The starting design was a nanobody set against a largely helical face of COMM domain-containing protein 6, touching it with all three CDR loops. All structures and binding effects described here came from model predictions, and experiments might show otherwise.

Target sequence: MFERELEALGFEKTGDLIKIVPPDLFAELCQQSVQHLQRQRSGVDCHAIFQSFQAVGVHISEDELRKIIRGMTALFSTAAKYNVTCEELLSMLISKLPKQILQVIRHVWNEEGKHLCELQKSRDLLPSGELVDFHWKIGMAVSSDSCRSLNHPYVTVELKVADYSGQITSKILELTIPEFKNFHKQFKEMSAVLETV

Starting nanobody: QVQLVESGGGLVQAGGSLRLSCAASGFTDSIGRMNWFRRAPGKEREFVAAINWKFGITFYTDSVQGRFTISRDHAKNTVSLQMNSLRPEDTAVYYCAARVYSDDGAYEYWGQGTRVTVSA

R33 in CDR1 formed salt bridges with the target's acidic pair, D24 and E28, and R99 and Y101 in CDR3 also converged on E28. In CDR2, F55, I57 and F59 covered a more hydrophobic stretch that included target P23, V104 and V108, while the binder's K54 paired with target E112.

The first round tried E108I in CDR3, and the variant ranked worse than the start. The glutamate had only grazed target V56, yet with isoleucine the binder had no reliable placement. So faint a contact did not explain the loss. The starting design remained the template, the best design so far on which each replacement was made.

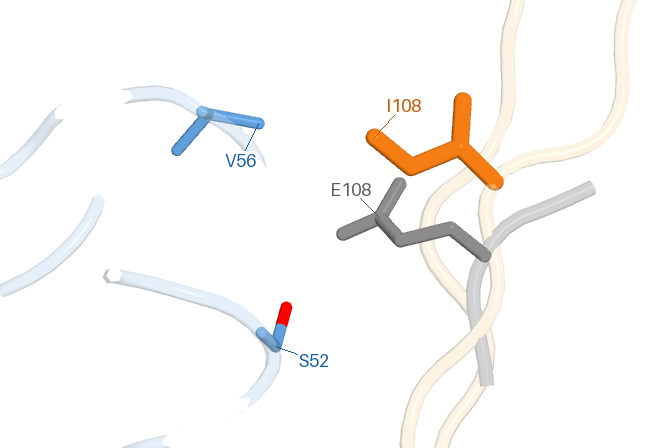
E108I near target S52 and V56, with the old side chain gray, the new one orange and target residues blue. Throughout, dashed lines are the polar contacts of just the one model drawn; the text follows the consensus of the predictions, so the two can differ.

Next came R33T in CDR1, with a positive predicted effect. The arginine's salt bridges to target D24 and E28 gave way to hydrogen bonds from threonine to E28, including one through the backbone. Binder R99 gained a salt bridge to target D24 and contact with L25, and binder Y101 reached target A48, though some contacts elsewhere were lost. The shorter residue probably left room for one arginine to serve both acids. T33 joined the template.

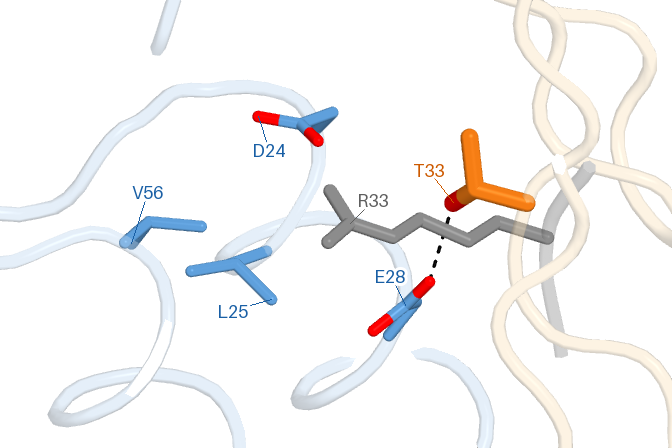
R33T with target D24, L25, E28 and V56.

R99V in CDR3 ranked far worse. The arginine had bridged target D24 and E28 and leaned against L25, and with valine no convincing complex emerged. A short, uncharged side chain presumably left the acidic patch without a partner, so R99 stayed.

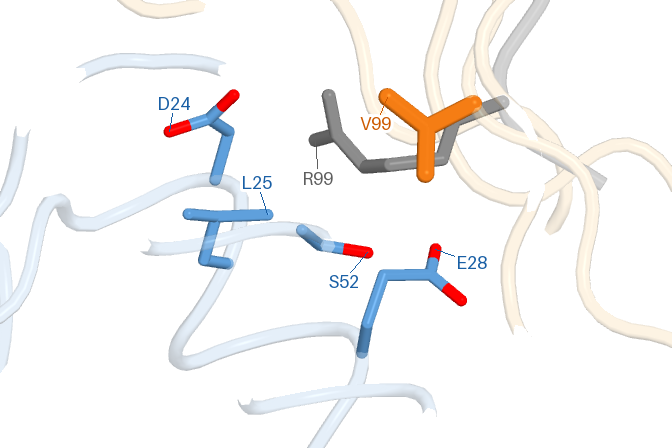
R99V with target D24, L25, E28 and S52.

For I57Y in CDR2, the predicted effect was strongly negative. Isoleucine had rested on target V104 and H107, whereas tyrosine left the binder's position uncertain. The long aromatic side chain may not have fitted a space suited to a compact aliphatic one. The template kept I57.

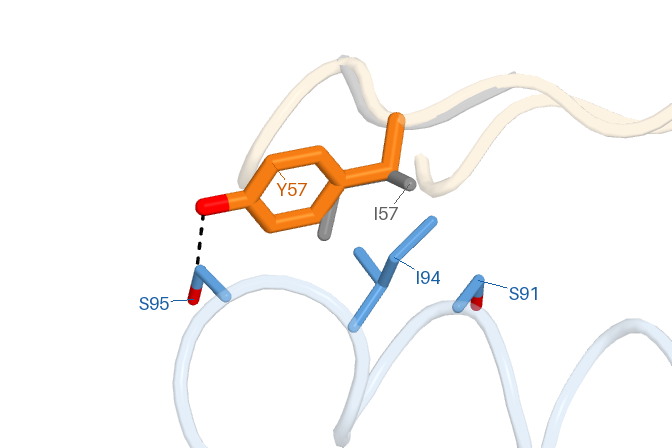
I57Y with target S91, I94 and S95, the template superposed on the variant.

The replacement N52Y, also in CDR2, ranked far worse. Asparagine had sat against target A27, and the variant found no dependable fit. Contact with an alanine implies a close approach to the helix, which likely left little room for a ring. N52 was retained.

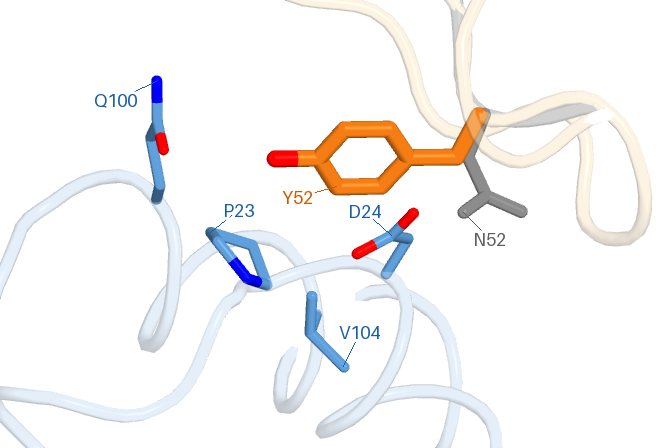
N52Y with target P23, D24, Q100 and V104, the template superposed on the variant.

K54R in CDR2 left the ranking about the same. Like lysine, arginine lay against target Q31 and formed a salt bridge with E112. It also touched target Q35 and hydrogen-bonded to Q38 and Q40, while binder F59 lost contact with target V104. Exposed hydrogen bonds often add little because they replace bonds to water, which may have applied here. The template kept lysine.

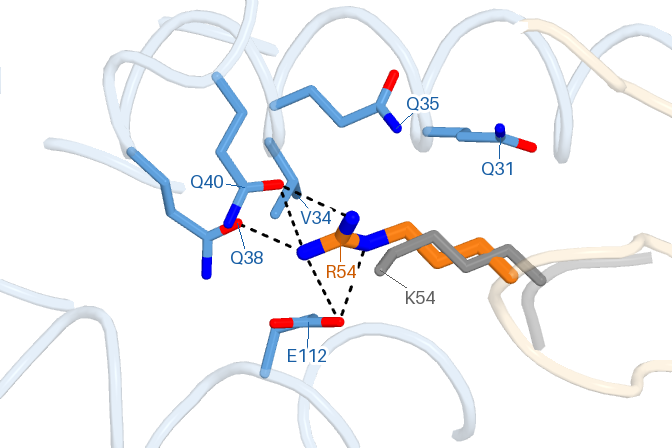
K54R with target Q31, Q35, Q38, Q40 and E112.

T33H in CDR1 had a strongly negative predicted effect. Threonine had hydrogen-bonded to target E28, but the histidine variant could not be placed with confidence. Histidine can also donate hydrogen bonds, so its rigid ring was a likelier problem than its polarity. T33 stayed.

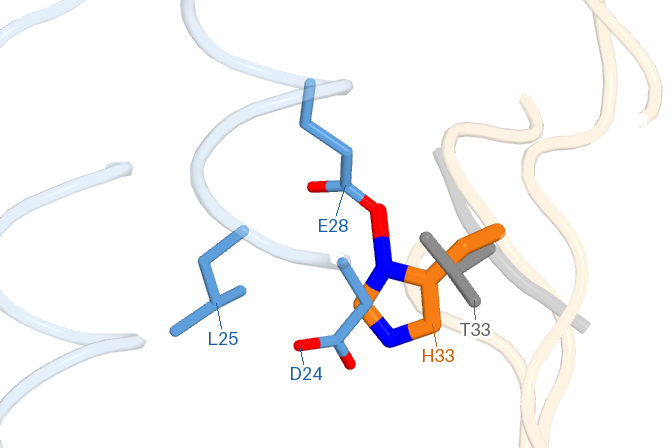
T33H with target D24, L25 and E28.

At the neighbouring CDR1 position, G32N ranked worse. Glycine had only brushed target E28 and Q31. Asparagine pressed against E28, and binder T33 gained packing on that glutamate but lost its backbone hydrogen bond to it. The added bulk may have strained the loop, and the replacement was dropped.

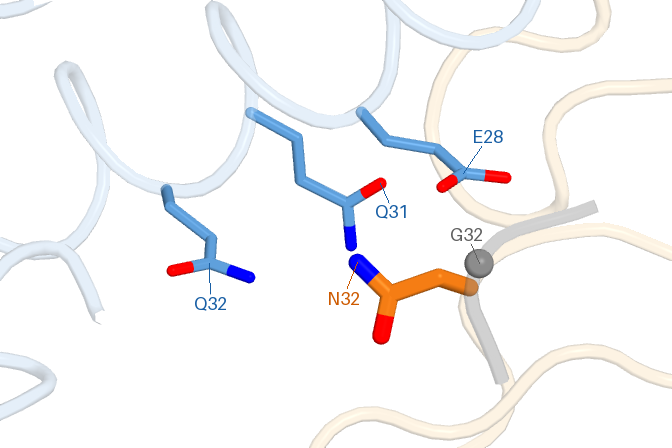
G32N with target E28, Q31 and Q32.

With K54A in CDR2, the predicted effect was roughly neutral. Alanine still touched target Q31 but gave up the salt bridge to E112. Since lysine, arginine and alanine all ranked alike, that charge pair apparently contributed little. The template was unchanged.

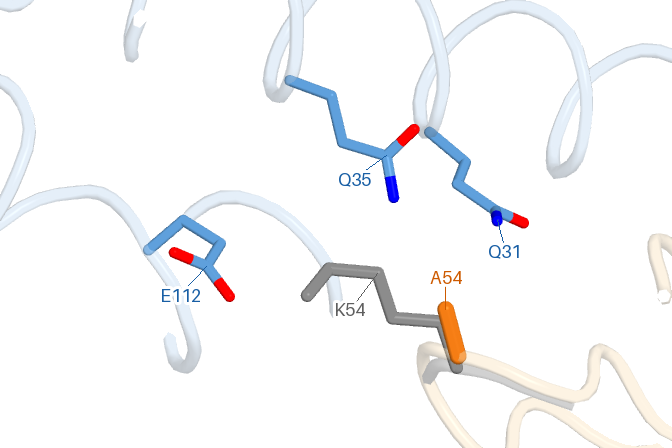
K54A with target Q31, Q35 and E112.

The next round, G32A in CDR1, ranked better. Where glycine had hardly met the target, the new methyl group settled against target E28. Binder T33 lost its backbone hydrogen bond just as it had with G32N, so that loss alone could not account for the asparagine result. More plausibly, the gap held a small side chain comfortably and a larger one poorly. A32 was carried forward alongside T33.

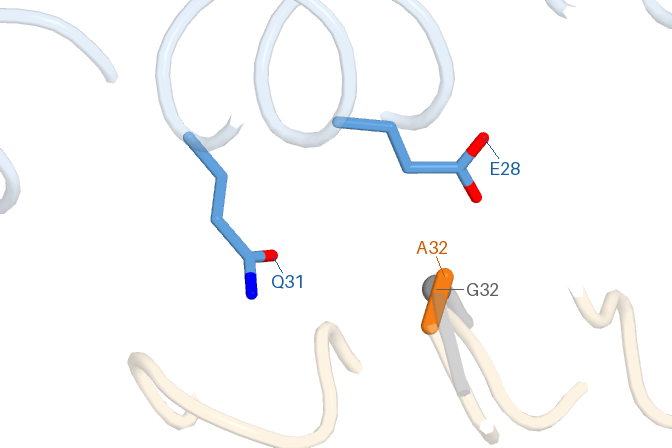
G32A with target E28 and Q31.

A106G in CDR3 made no appreciable difference to the ranking. Alanine had contacted target A48 and made a backbone hydrogen bond with Q51, while glycine merely skimmed A48. These contacts seemed dispensable, but nothing was gained and A106 remained.

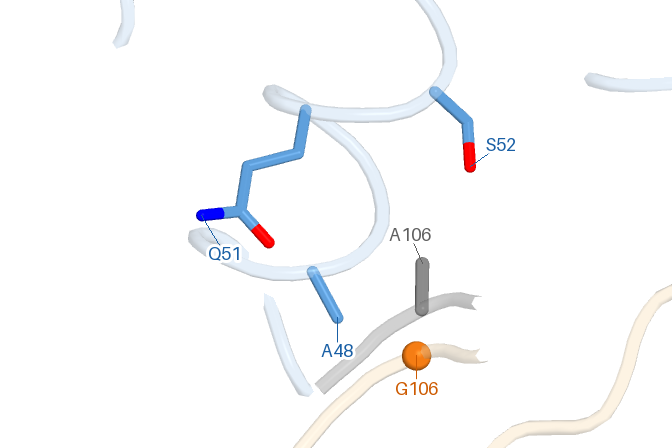
A106G with target A48, Q51 and S52.

The predicted effect of Y101I in CDR3 was large and negative. Tyrosine had hydrogen-bonded to target E28 and S52 while lying against E28, A48 and I49. With isoleucine, no trustworthy arrangement was found, probably because it offered neither the hydroxyl nor the ring's reach. Y101 was kept.

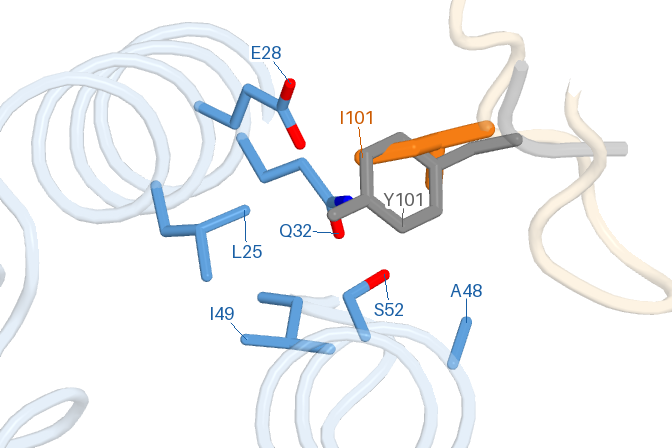
Y101I with target E28, A48, I49 and S52.

Back in CDR1, T33L ranked far worse. Leucine's side chain could not reproduce threonine's hydrogen bond to target E28, and the binder lacked a well-defined position. Size alone was an unlikely cause, since the starting arginine had been accommodated. The site seemed to need a donor able to align with E28, as small threonine or flexible arginine could and rigid histidine perhaps could not. Threonine stayed.

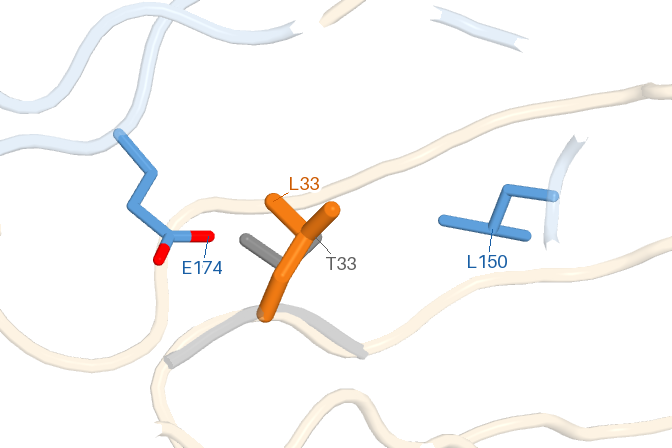
T33L with target L150 and E174, the template superposed on the variant.

F55Y in CDR2 had a positive predicted effect. The ring kept phenylalanine's contacts with target Q31, V108, E111 and E112, and tyrosine added a hydrogen bond to E112. The gain likely came from placing a hydroxyl beside an acid without disturbing the existing packing. Y55 entered the template.

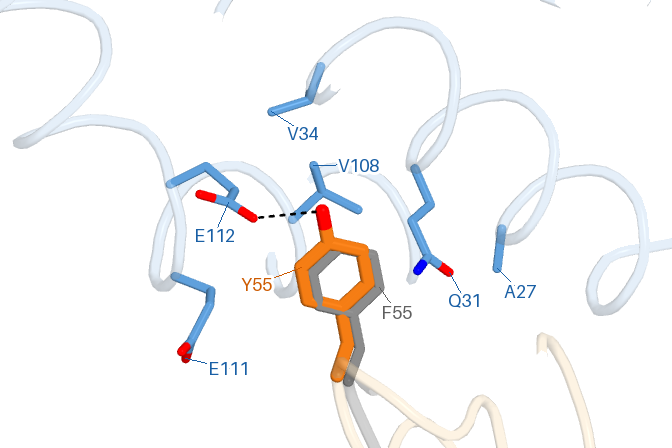
F55Y with target Q31, V108, E111 and E112.

A32S in CDR1 ranked about level with this template. Serine preserved alanine's contact with target E28 and added a hydrogen bond to it, and binder N52 gained one to target Q31. The result fitted a preference for small residues here, with the new bonds perhaps only repaying the cost of shedding water. Alanine was retained.

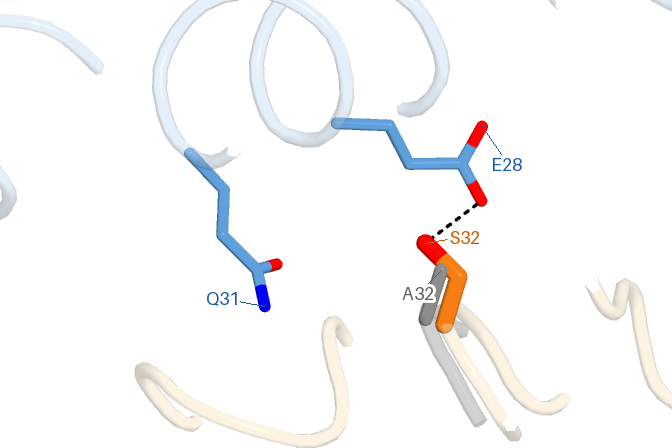
A32S with target E28 and Q31.

Y101I was then tried on the template carrying Y55, and again ranked far worse. Tyrosine had still been bonding to target E28 and S52 and covering A48 and I49, and isoleucine again gave no credible complex. The improvement in CDR2 evidently could not make up for this loss in CDR3, so Y101 stayed.

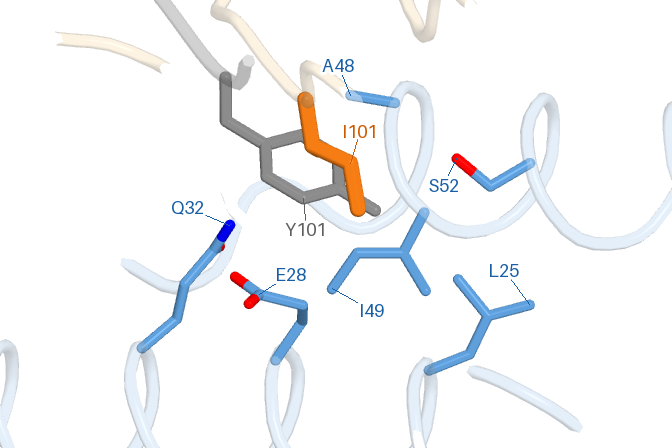
Y101I with target L25, E28, Q32, A48, I49 and S52.

For N52K in CDR2, the predicted effect was strongly negative. By then the asparagine made only glancing contact with target A27, E28 and Q31, yet lysine left the binding mode unresolved and was not adopted. Those light contacts did not explain so large a drop. Taken with N52Y, it suggested that the position had little spare room or that asparagine supported the loop's shape.

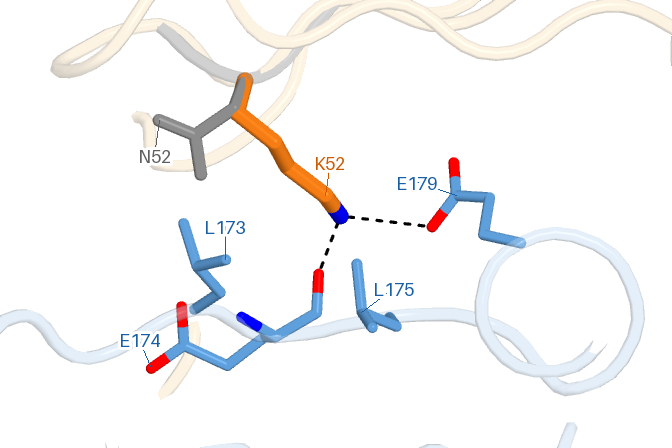
N52K with target L173, E174, L175 and E179, the template superposed on the variant.

The best design overall carried G32A, R33T and F55Y. It ranked far better than the start, and its interface was predicted with confidence.

Final nanobody: QVQLVESGGGLVQAGGSLRLSCAASGFTDSIATMNWFRRAPGKEREFVAAINWKYGITFYTDSVQGRFTISRDHAKNTVSLQMNSLRPEDTAVYYCAARVYSDDGAYEYWGQGTRVTVSA

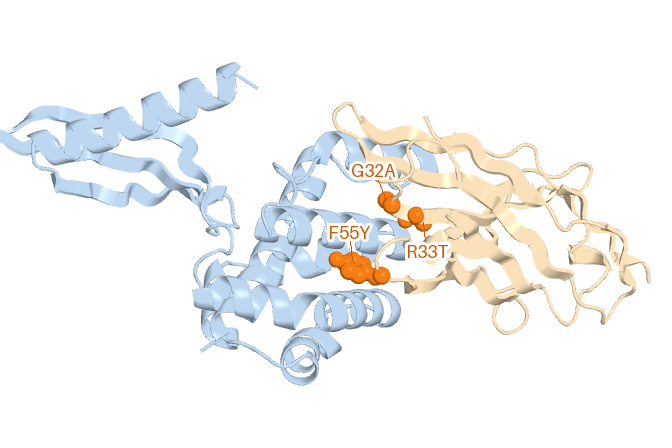
The final complex, with the target pale blue, the binder pale orange and the side chains that differ from the start as orange spheres.

The predictions favored a binder organized around target E28. That meant an arginine at binder position 99 to span target D24 and E28, and a tyrosine at 101 to bond with target E28 and S52 while covering A48 and I49. In CDR1, they favored a small hydrogen-bonding threonine at 33 beside alanine or serine at 32. Along the target helix running through V104 and E112, they preferred tyrosine at binder position 55 and compact isoleucine at 57, with the untested F59 packing nearby.

Binder positions 54 and 106 tolerated the changes tried, and extra polar contacts did not reliably help. The predictions disfavored large side chains at 52, tyrosine at 57, asparagine at 32, histidine or leucine at 33, and branched aliphatic replacements for the binder's R99, Y101 and E108.